Biochemist: The target is a Corynebacterium toxin of the death-on-curing family, from a type II toxin-antitoxin system.

Its sequence: MTGSSPQCLPVDTVIAINKQQTRGRGCLLDYGGLDAALCAPFQEFFGHRRCSSIYEEAAVVLFELATRHPFSDGNKRTAWVVAAVHLNRRGVTVVAEQSEVVELVVDVVCHRISSSDLTLWFVNHSSRL

The starting 85-residue minibinder: MASAAEALVRIFRSLFPDEDSSLVDALADFLRKREAAGESLEEIADSFVLFIFENVESISIDTIHRVFQALNRFVREMERRRRRR

Folding the sequences together gives this model.
């Protein structure tokens, strides 16, 4: 079956996430940036996928959304929810306390965590169904 | 056998028992239209998620987790039913 967009989630779903998370205040400022962020985990070079696991895919989309800032508000929270939902759609659940999540996302925005360490964080805080 | 729309409406009621019947009816209509249009199980599940984020006020991370746990079980059950015949 073809047909899947090479994106973590449909663009409309991510816009709805942002609206819900910001109680209607957020709006999309940069469609191209959002689209690029959602496609980024599925990039390939010479037949080699950028990401080797679903955890790396979640890490990449979190970084891309948090740093590209495609929304007027709620970019950090939206980025987290998108990454978590991506894993959930793949049958994996993220279990972490809210304070841990806030600290993680601050580390991402402040460039204090590498992509590989973020991937490992997802591995260590996820469980299968 | 129960349709995907009917099963997902029951899941919604279980996850959001305090939502009023008008929202539940809107969900049912939304999903039935997509099912009648021939959407795949995956597409209908995506539509369910979209509806929740568009219409349910304030959702915690734990609630998002429960939504996807229920969806993952639903999809696995529907796939099993196809195999059993």
């Amino acid at each position: 079956m073809t047909g899947s967009s090479p994106q973590c989630l449909p663009v409309d779903t991510v816009i709805a996430i942002n609206k819900q998370q910001t109680r209607g205040r957020g709006c999309l400022l940069d469609y191209g940036g959002l689209d690029a962020a959602l496609c980024a985990p599925f990039q390939e070079f010479f037949g080699h996928r950028r990401c080797s696991s679903i955890y790396e895919e979640a890490a990449v989309v979190l970084f891309e959304l948090a740093t590209r800032h495609p929304f007027s508000d709620g970019n950090k929270r939206t980025a987290w929810v998108v990454a978590a939902v991506h894993l959930n759609r793949r049958g994996v659940t993220v279990v972490a306390e809210q304070s841990e999540v806030v600290e993680l996302v601050v580390d991402v925005v402040c460039h204090r965590i590498s992509s590989s360490d973020l991937t490992l964080w997802f591995v260590n805080h996820s469980s299968r169904l | 056998m129960a349709s995907a729309a009917e099963a997902l409406v029951r899941i919604f009621r279980s996850l959001f028992p305090d939502e009023d019947s008008s929202l539940v009816d809107a969900l049912a209509d939304f999903l039935r239209k997509r099912e009648a249009a021939g959407e795949s199980l995956e597409e209908i599940a995506d539509s369910f998620v979209l509806f929740i984020f568009e219409n349910v006020e304030s959702i915690s991370i734990d609630t998002i987790h429960r939504v996807f746990q229920a969806l993952n079980r639903f999809v696995r059950e529907m796939e099993r039913r196809r195999r059993r015949r």

Where is the site?

Structural biologist: On a mostly helical surface. Binder Phe53 rests against target Ala16, Ile17 and Gln20, binder Phe68 against target Val85, Asn88 and Arg89, and binder Asp46 forms a salt bridge with that arginine. All structures and binding changes here are computed, not measured.

Biochemist: Give me a call on Leu50→Phe + Ser58→Ile + Ile64→Phe: keep, cut, or indifferent?

Structural biologist: Cut; predicted binding worsens. Ile64 originally sits against target Val81, while the other two only graze the target. Larger side chains may crowd the interface, but this candidate has no reliable placement to confirm that.

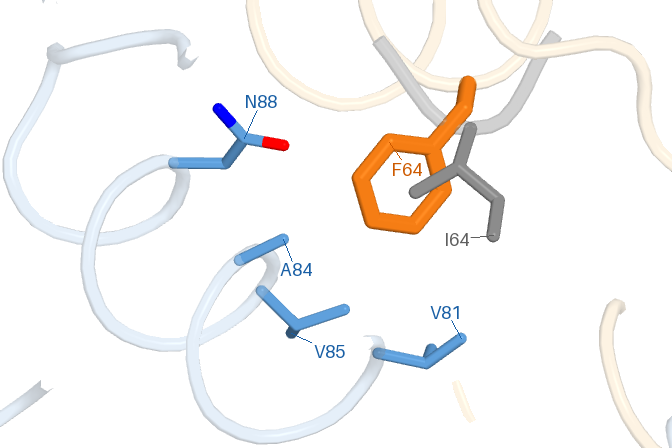
Ile64→Phe near target Val81, Ala84, Val85 and Asn88, with the old side chain gray, the new one orange and target residues blue. Throughout, dashed lines are the polar contacts of just the one model drawn; the text goes by what most predictions agree on, which may be fewer bonds.

Biochemist: True or false: Ser58→Gly + Ile59→Val + His65→Gln would boost affinity.

Structural biologist: False; predicted affinity stays about level, so the start remains our baseline. Val59 adds a backbone hydrogen bond to target Gln20. Position 65 loses its hydrogen bond to target Thr93 while binder Gln69 gains one, so the changes may offset each other.

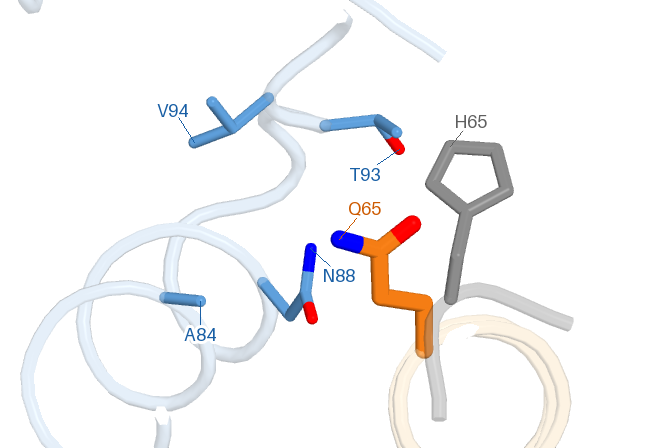
His65→Gln near target Asn88, Thr93 and Val94.

Biochemist: How would binding shift with Glu54→Ile + Ile64→Trp + Phe68→Ile?

Structural biologist: It is predicted to weaken. The arrangement is uncertain, but Ile68 may cover target Val85, Asn88 and Arg89 less well than a ring, and tryptophan may be too large beside target Val81.

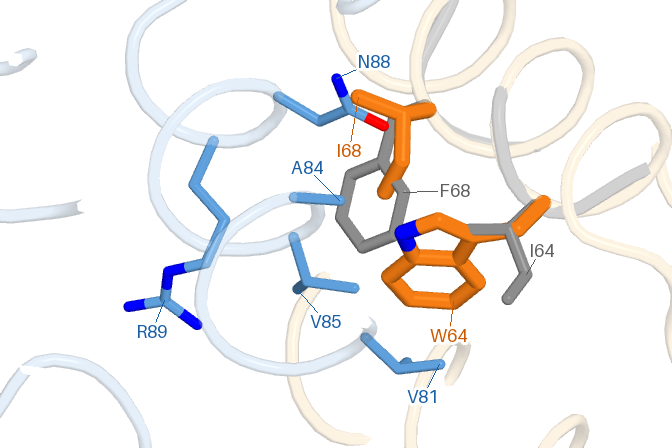
Phe68→Ile + Ile64→Trp, overlaid on the baseline pose, near target Val81, Val85, Asn88 and Arg89.

Biochemist: Does the binder do better with Leu50→Val + Ile59→Leu + Ile64→Trp?

Structural biologist: No, modelled binding is worse, with no dependable pose. The replaced isoleucines touch target Gln20 and Val81 in the baseline. An aromatic at 64 is again a suspect, though never swapped alone.

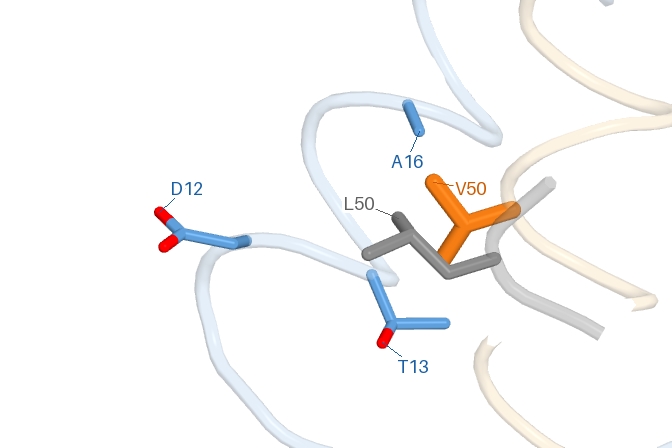
Leu50→Val near target Asp12, Thr13 and Ala16.

Biochemist: What's the verdict on Phe53→Trp + Ile61→Gly + His65→Asn?

Structural biologist: Unfavourable, with weaker predicted binding and unresolved contacts. Tryptophan may overfill the space by target Ala16 and Ile17, glycine may loosen the binder's fourth helix, and asparagine may fall short of target Thr93.

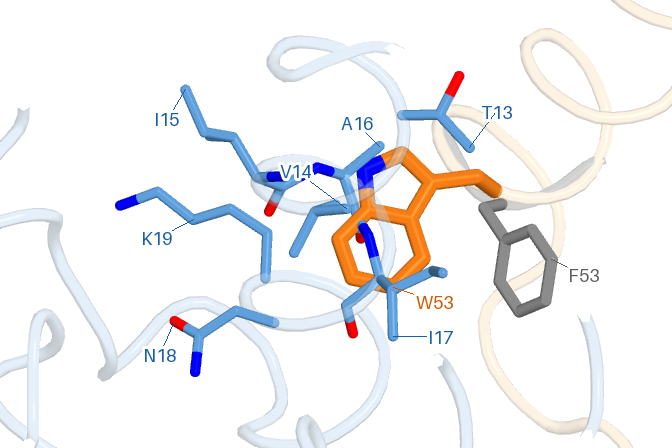
Phe53→Trp, overlaid on the baseline pose, near target Thr13, Ala16 and Ile17.

Biochemist: Keep, cut, or indifferent on Phe53→Tyr + Ser58→Gly + Phe68→Tyr?

Structural biologist: Keep; predicted binding improves greatly, making this the baseline. Tyr53 lies against target Ile17 and Gln20, and its backbone now hydrogen-bonds to Gln20, which Gly58 only brushes. Tyr68 retains phenylalanine's partners. Binder Glu42 gains a salt bridge to target Arg89, and binder Asp46 and Leu50 settle against target Pro10 and Asp12, although binder Ile64 and Asn72 lose contacts. Tyrosine may suit these partly polar patches, but no single swap can take the credit.

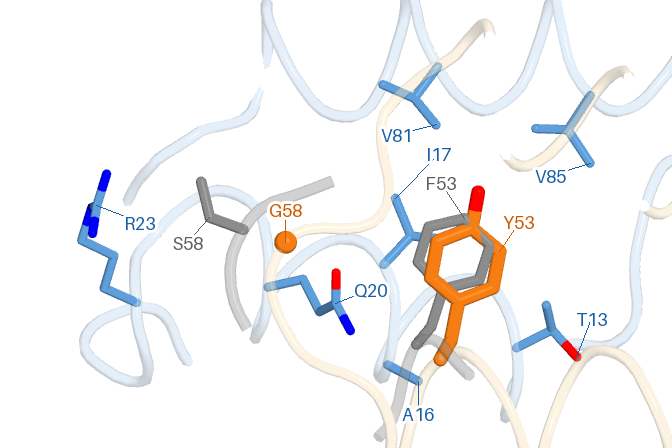
Phe53→Tyr + Ser58→Gly near target Ala16, Ile17, Gln20 and Arg23.

Biochemist: True or false: Tyr53→Phe + Gln69→Arg + Asn72→Gln would raise affinity.

Structural biologist: False; computed affinity drops sharply. Phe53 favours the target's hydrophobic Ala16, Ile17 and Val81, and the backbone bonds from binder positions 53 and 56 to target Gln20 disappear. So does binder Glu42's salt bridge. New contacts with target Trp80, Thr93 and Leu129 apparently cannot compensate.

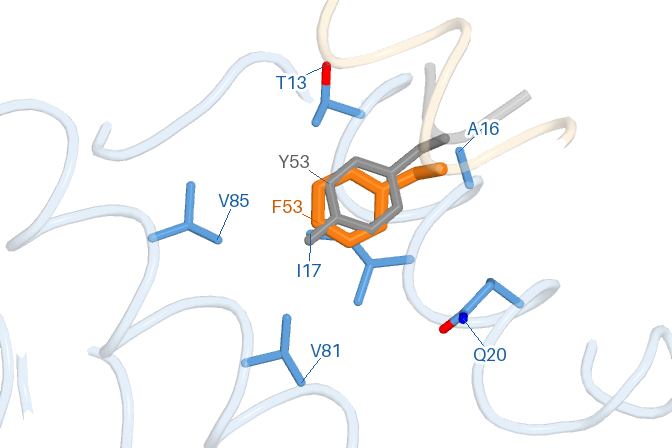
Tyr53→Phe near target Ala16, Ile17, Gln20 and Val81.

Biochemist: How would binding respond to Leu50→Tyr + Tyr53→Phe + His65→Gln?

Structural biologist: It is expected to weaken. Tyr50 adds contact with target Ala16, and Gln65 hydrogen-bonds to target Thr93 and the Val94 backbone. However, binder positions 53, 56 and 59 lose their backbone bonds to target Gln20. Perhaps Tyr53 helps align the following loop with that glutamine's amide.

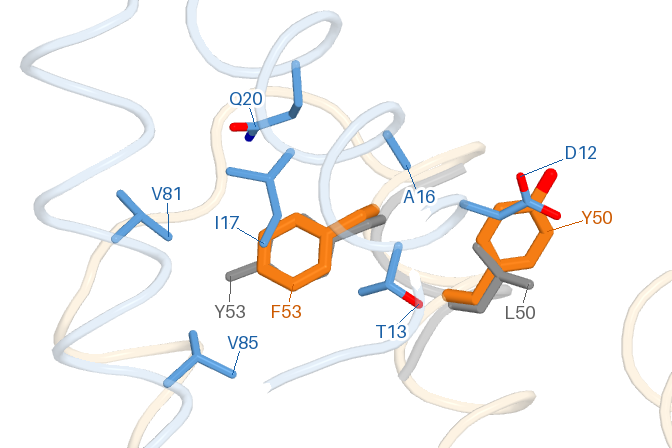
Tyr53→Phe + Leu50→Tyr near target Asp12, Ala16, Ile17 and Gln20.

Biochemist: Is binding better with Asp46→Pro + Tyr53→Trp + Tyr68→Phe?

Structural biologist: No, far worse in the prediction, and the binder's position is unclear. Proline removes the charge paired with target Arg89 and may distort the binder's third helix, while tryptophan may again be oversized.

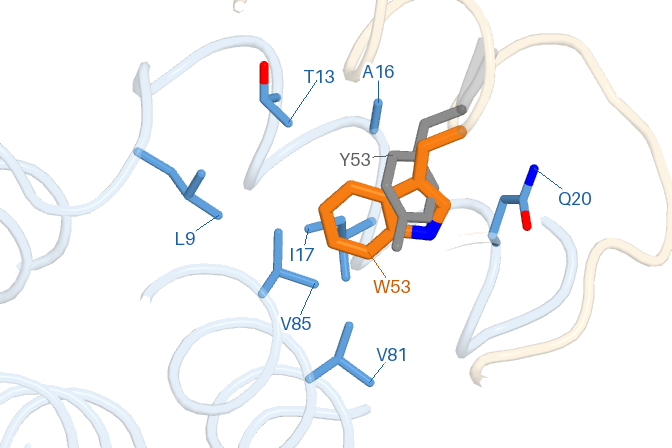
Tyr53→Trp, overlaid on the baseline pose, near target Ala16, Ile17 and Gln20.

Biochemist: Your verdict on Val49→Asp + Gly58→Leu + Gln69→Leu?

Structural biologist: Unfavourable, with much weaker predicted binding. The original residues merely skim target Thr13, Gln20 and Leu129, and no trustworthy pose emerges, so contacts don't explain it. Partly burying a charge at 49 is one possibility.

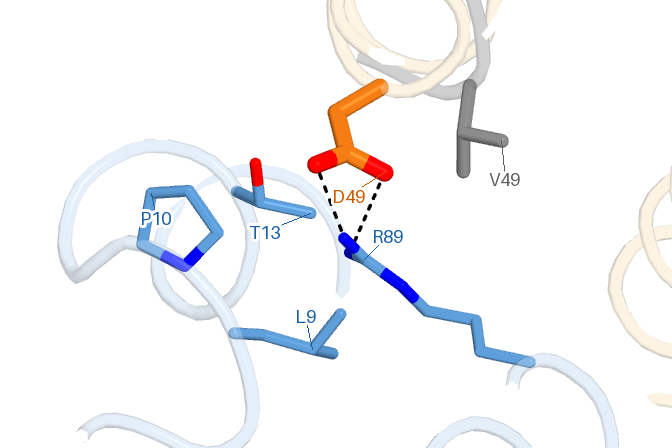
Val49→Asp near target Leu9, Pro10, Thr13 and Arg89.

Biochemist: Give me a call on Tyr53→Phe + Tyr68→Ala + Gln69→Met.

Structural biologist: Cut; modelled binding worsens greatly. The new contacts are uncertain, but alanine is probably too small to replace the ring against target Val85, Asn88 and Arg89, and losing Tyr53 may add to the cost.

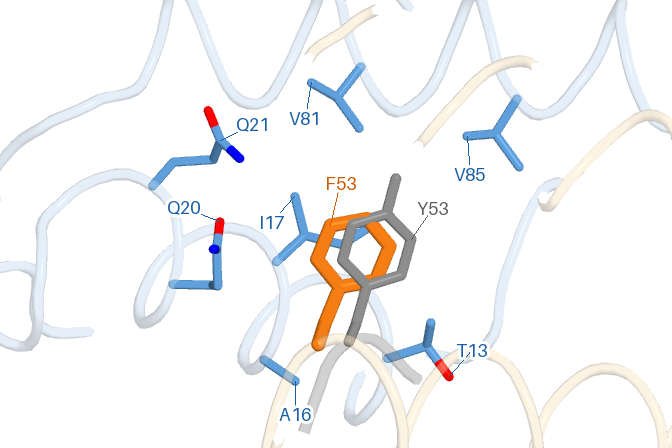
Tyr53→Phe near target Ala16, Ile17, Gln20 and Gln21.

Biochemist: True or false: Leu50→Val + Ile64→Arg + His65→Phe would boost affinity.

Structural biologist: False; predicted affinity falls steeply, without a clear docking arrangement. Arginine may bring charge too near the target's hydrophobic Val85, valine may lose touch with target Asp12, and phenylalanine offers target Thr93 no polar partner.

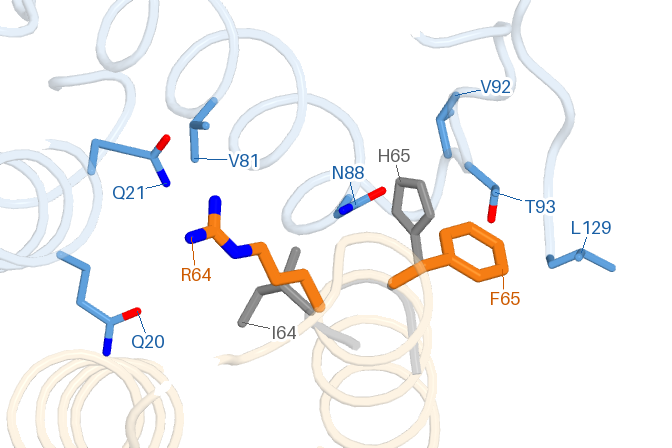
His65→Phe + Ile64→Arg, overlaid on the baseline pose, near target Val81, Asn88 and Thr93.

Biochemist: How would binding shift with Asp46→Asn + Leu50→Phe + Glu57→Ser?

Structural biologist: It is predicted to weaken greatly. Neutral asparagine cannot preserve the salt bridge to target Arg89. That is a plausible cause, but without a reliable pose, the changes beside target Asp12 and Gln20 remain suspects too.

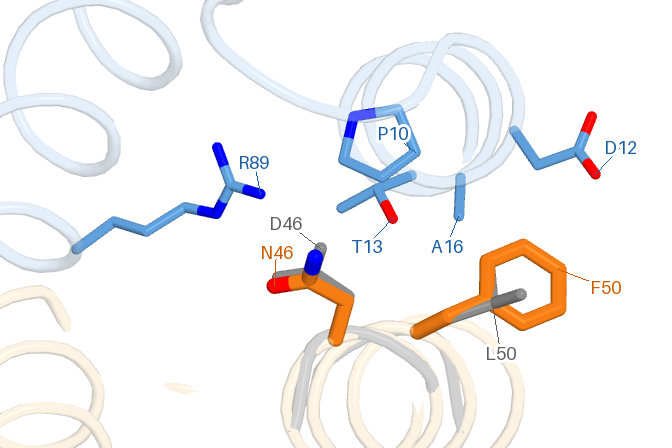
Asp46→Asn + Leu50→Phe, overlaid on the baseline pose, near target Pro10, Asp12 and Arg89.

Biochemist: Does it bind better with Asp46→Gly + Tyr53→Ile + Tyr68→Pro?

Structural biologist: No, computed binding is far worse, and placement is doubtful. This candidate removes the charge facing target Arg89 and the rings against target Ile17 and Val85. Glycine and proline may also destabilise the binder's interface helices.

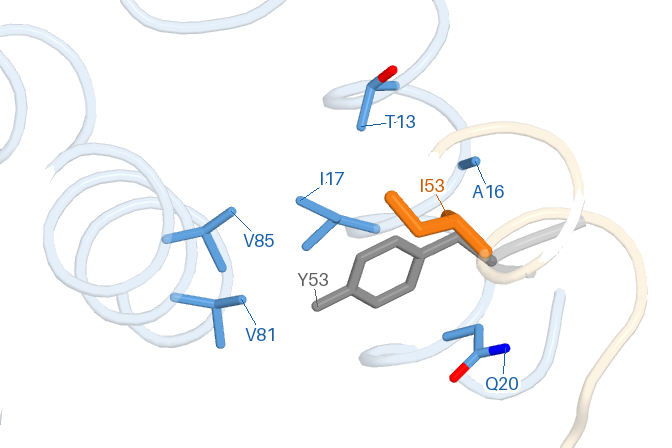
Tyr53→Ile, overlaid on the baseline pose, near target Ala16, Ile17 and Gln20.

Biochemist: What's the verdict on Leu15→Phe + Ile61→Leu + Arg81→Ala?

Structural biologist: Favourable: predicted binding improves, and this becomes the baseline. Position 61 moves from target Val81 to Trp80 and Ala84, where leucine's different branching may fit the hydrophobic surface better. Binder Glu42 loses its salt bridge, suggesting that pairing is dispensable. Binder positions 15 and 81 make no lasting target contact before or after, though they could contribute indirectly.

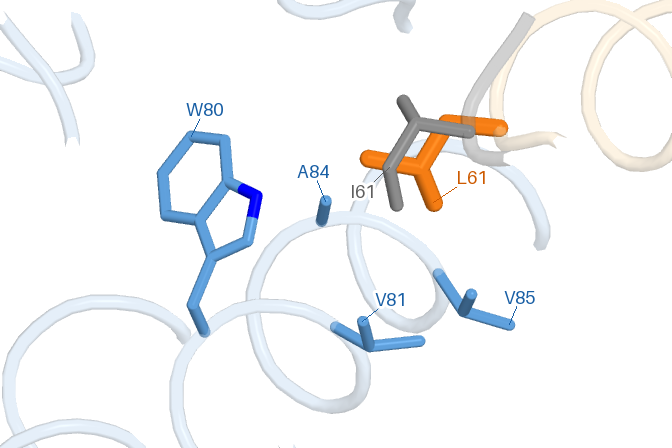
Ile61→Leu near target Trp80, Val81, Ala84 and Val85.

Biochemist: Keep, cut, or indifferent on Leu50→Tyr + His65→Gln + Gln69→Lys?

Structural biologist: Keep; predicted binding improves, giving a new baseline. Gln65 gives up histidine's contact with target Asn88, but hydrogen-bonds to target Thr93, a natural partner for an amide. Tyr50 and Lys69 retain the contacts with target Asp12 and Leu129. Tyr50 and Gln65 also appear in the weaker candidate containing Phe53, which points toward Phe53 as the liability there, although other residues differ too.

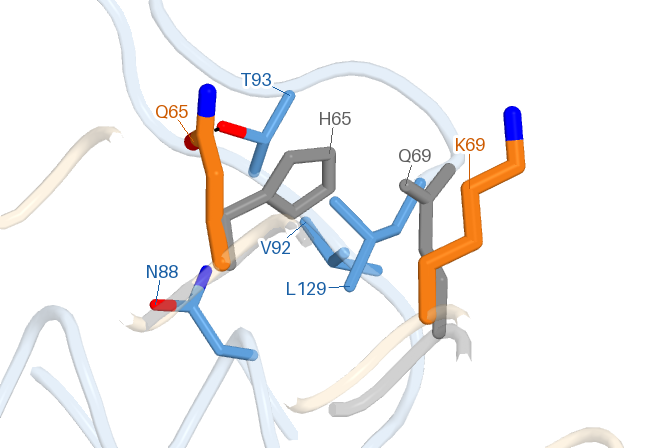
His65→Gln + Gln69→Lys near target Asn88, Thr93 and Leu129.

Biochemist: Which design is best overall?

Structural biologist: That one, with far better predicted binding than the start. It carries Leu15→Phe + Leu50→Tyr + Phe53→Tyr + Ser58→Gly + Ile61→Leu + His65→Gln + Phe68→Tyr + Gln69→Lys + Arg81→Ala.

Its sequence: MASAAEALVRIFRSFFPDEDSSLVDALADFLRKREAAGESLEEIADSFVYFIYENVEGISLDTIQRVYKALNRFVREMERARRRR

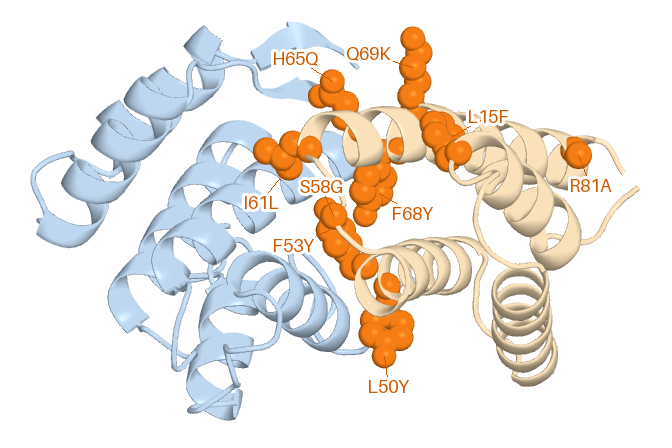
The final complex, with the target pale blue, the binder pale orange and side chains that differ from the start as orange spheres.

Biochemist: What does this target want from a binder?

Structural biologist: The predictions favour tyrosines at 53 and 68, the first against target Ala16 and Ile17, the second against target Val85, Asn88 and Arg89. They favour an acidic residue at 46 for target Arg89, and binder backbone at 53, 56 and 59 placed to hydrogen-bond with target Gln20. Along the fourth helix, they prefer leucine at 61 against target Trp80 and Ala84, and glutamine at 65 reaching target Thr93.

They disfavour candidates that remove the charge at 46, replace Tyr53, lose the ring at 68, put an aromatic or arginine at 64, or introduce proline or glycine into the interface helices. Because the swaps come in groups, each preference remains an inference.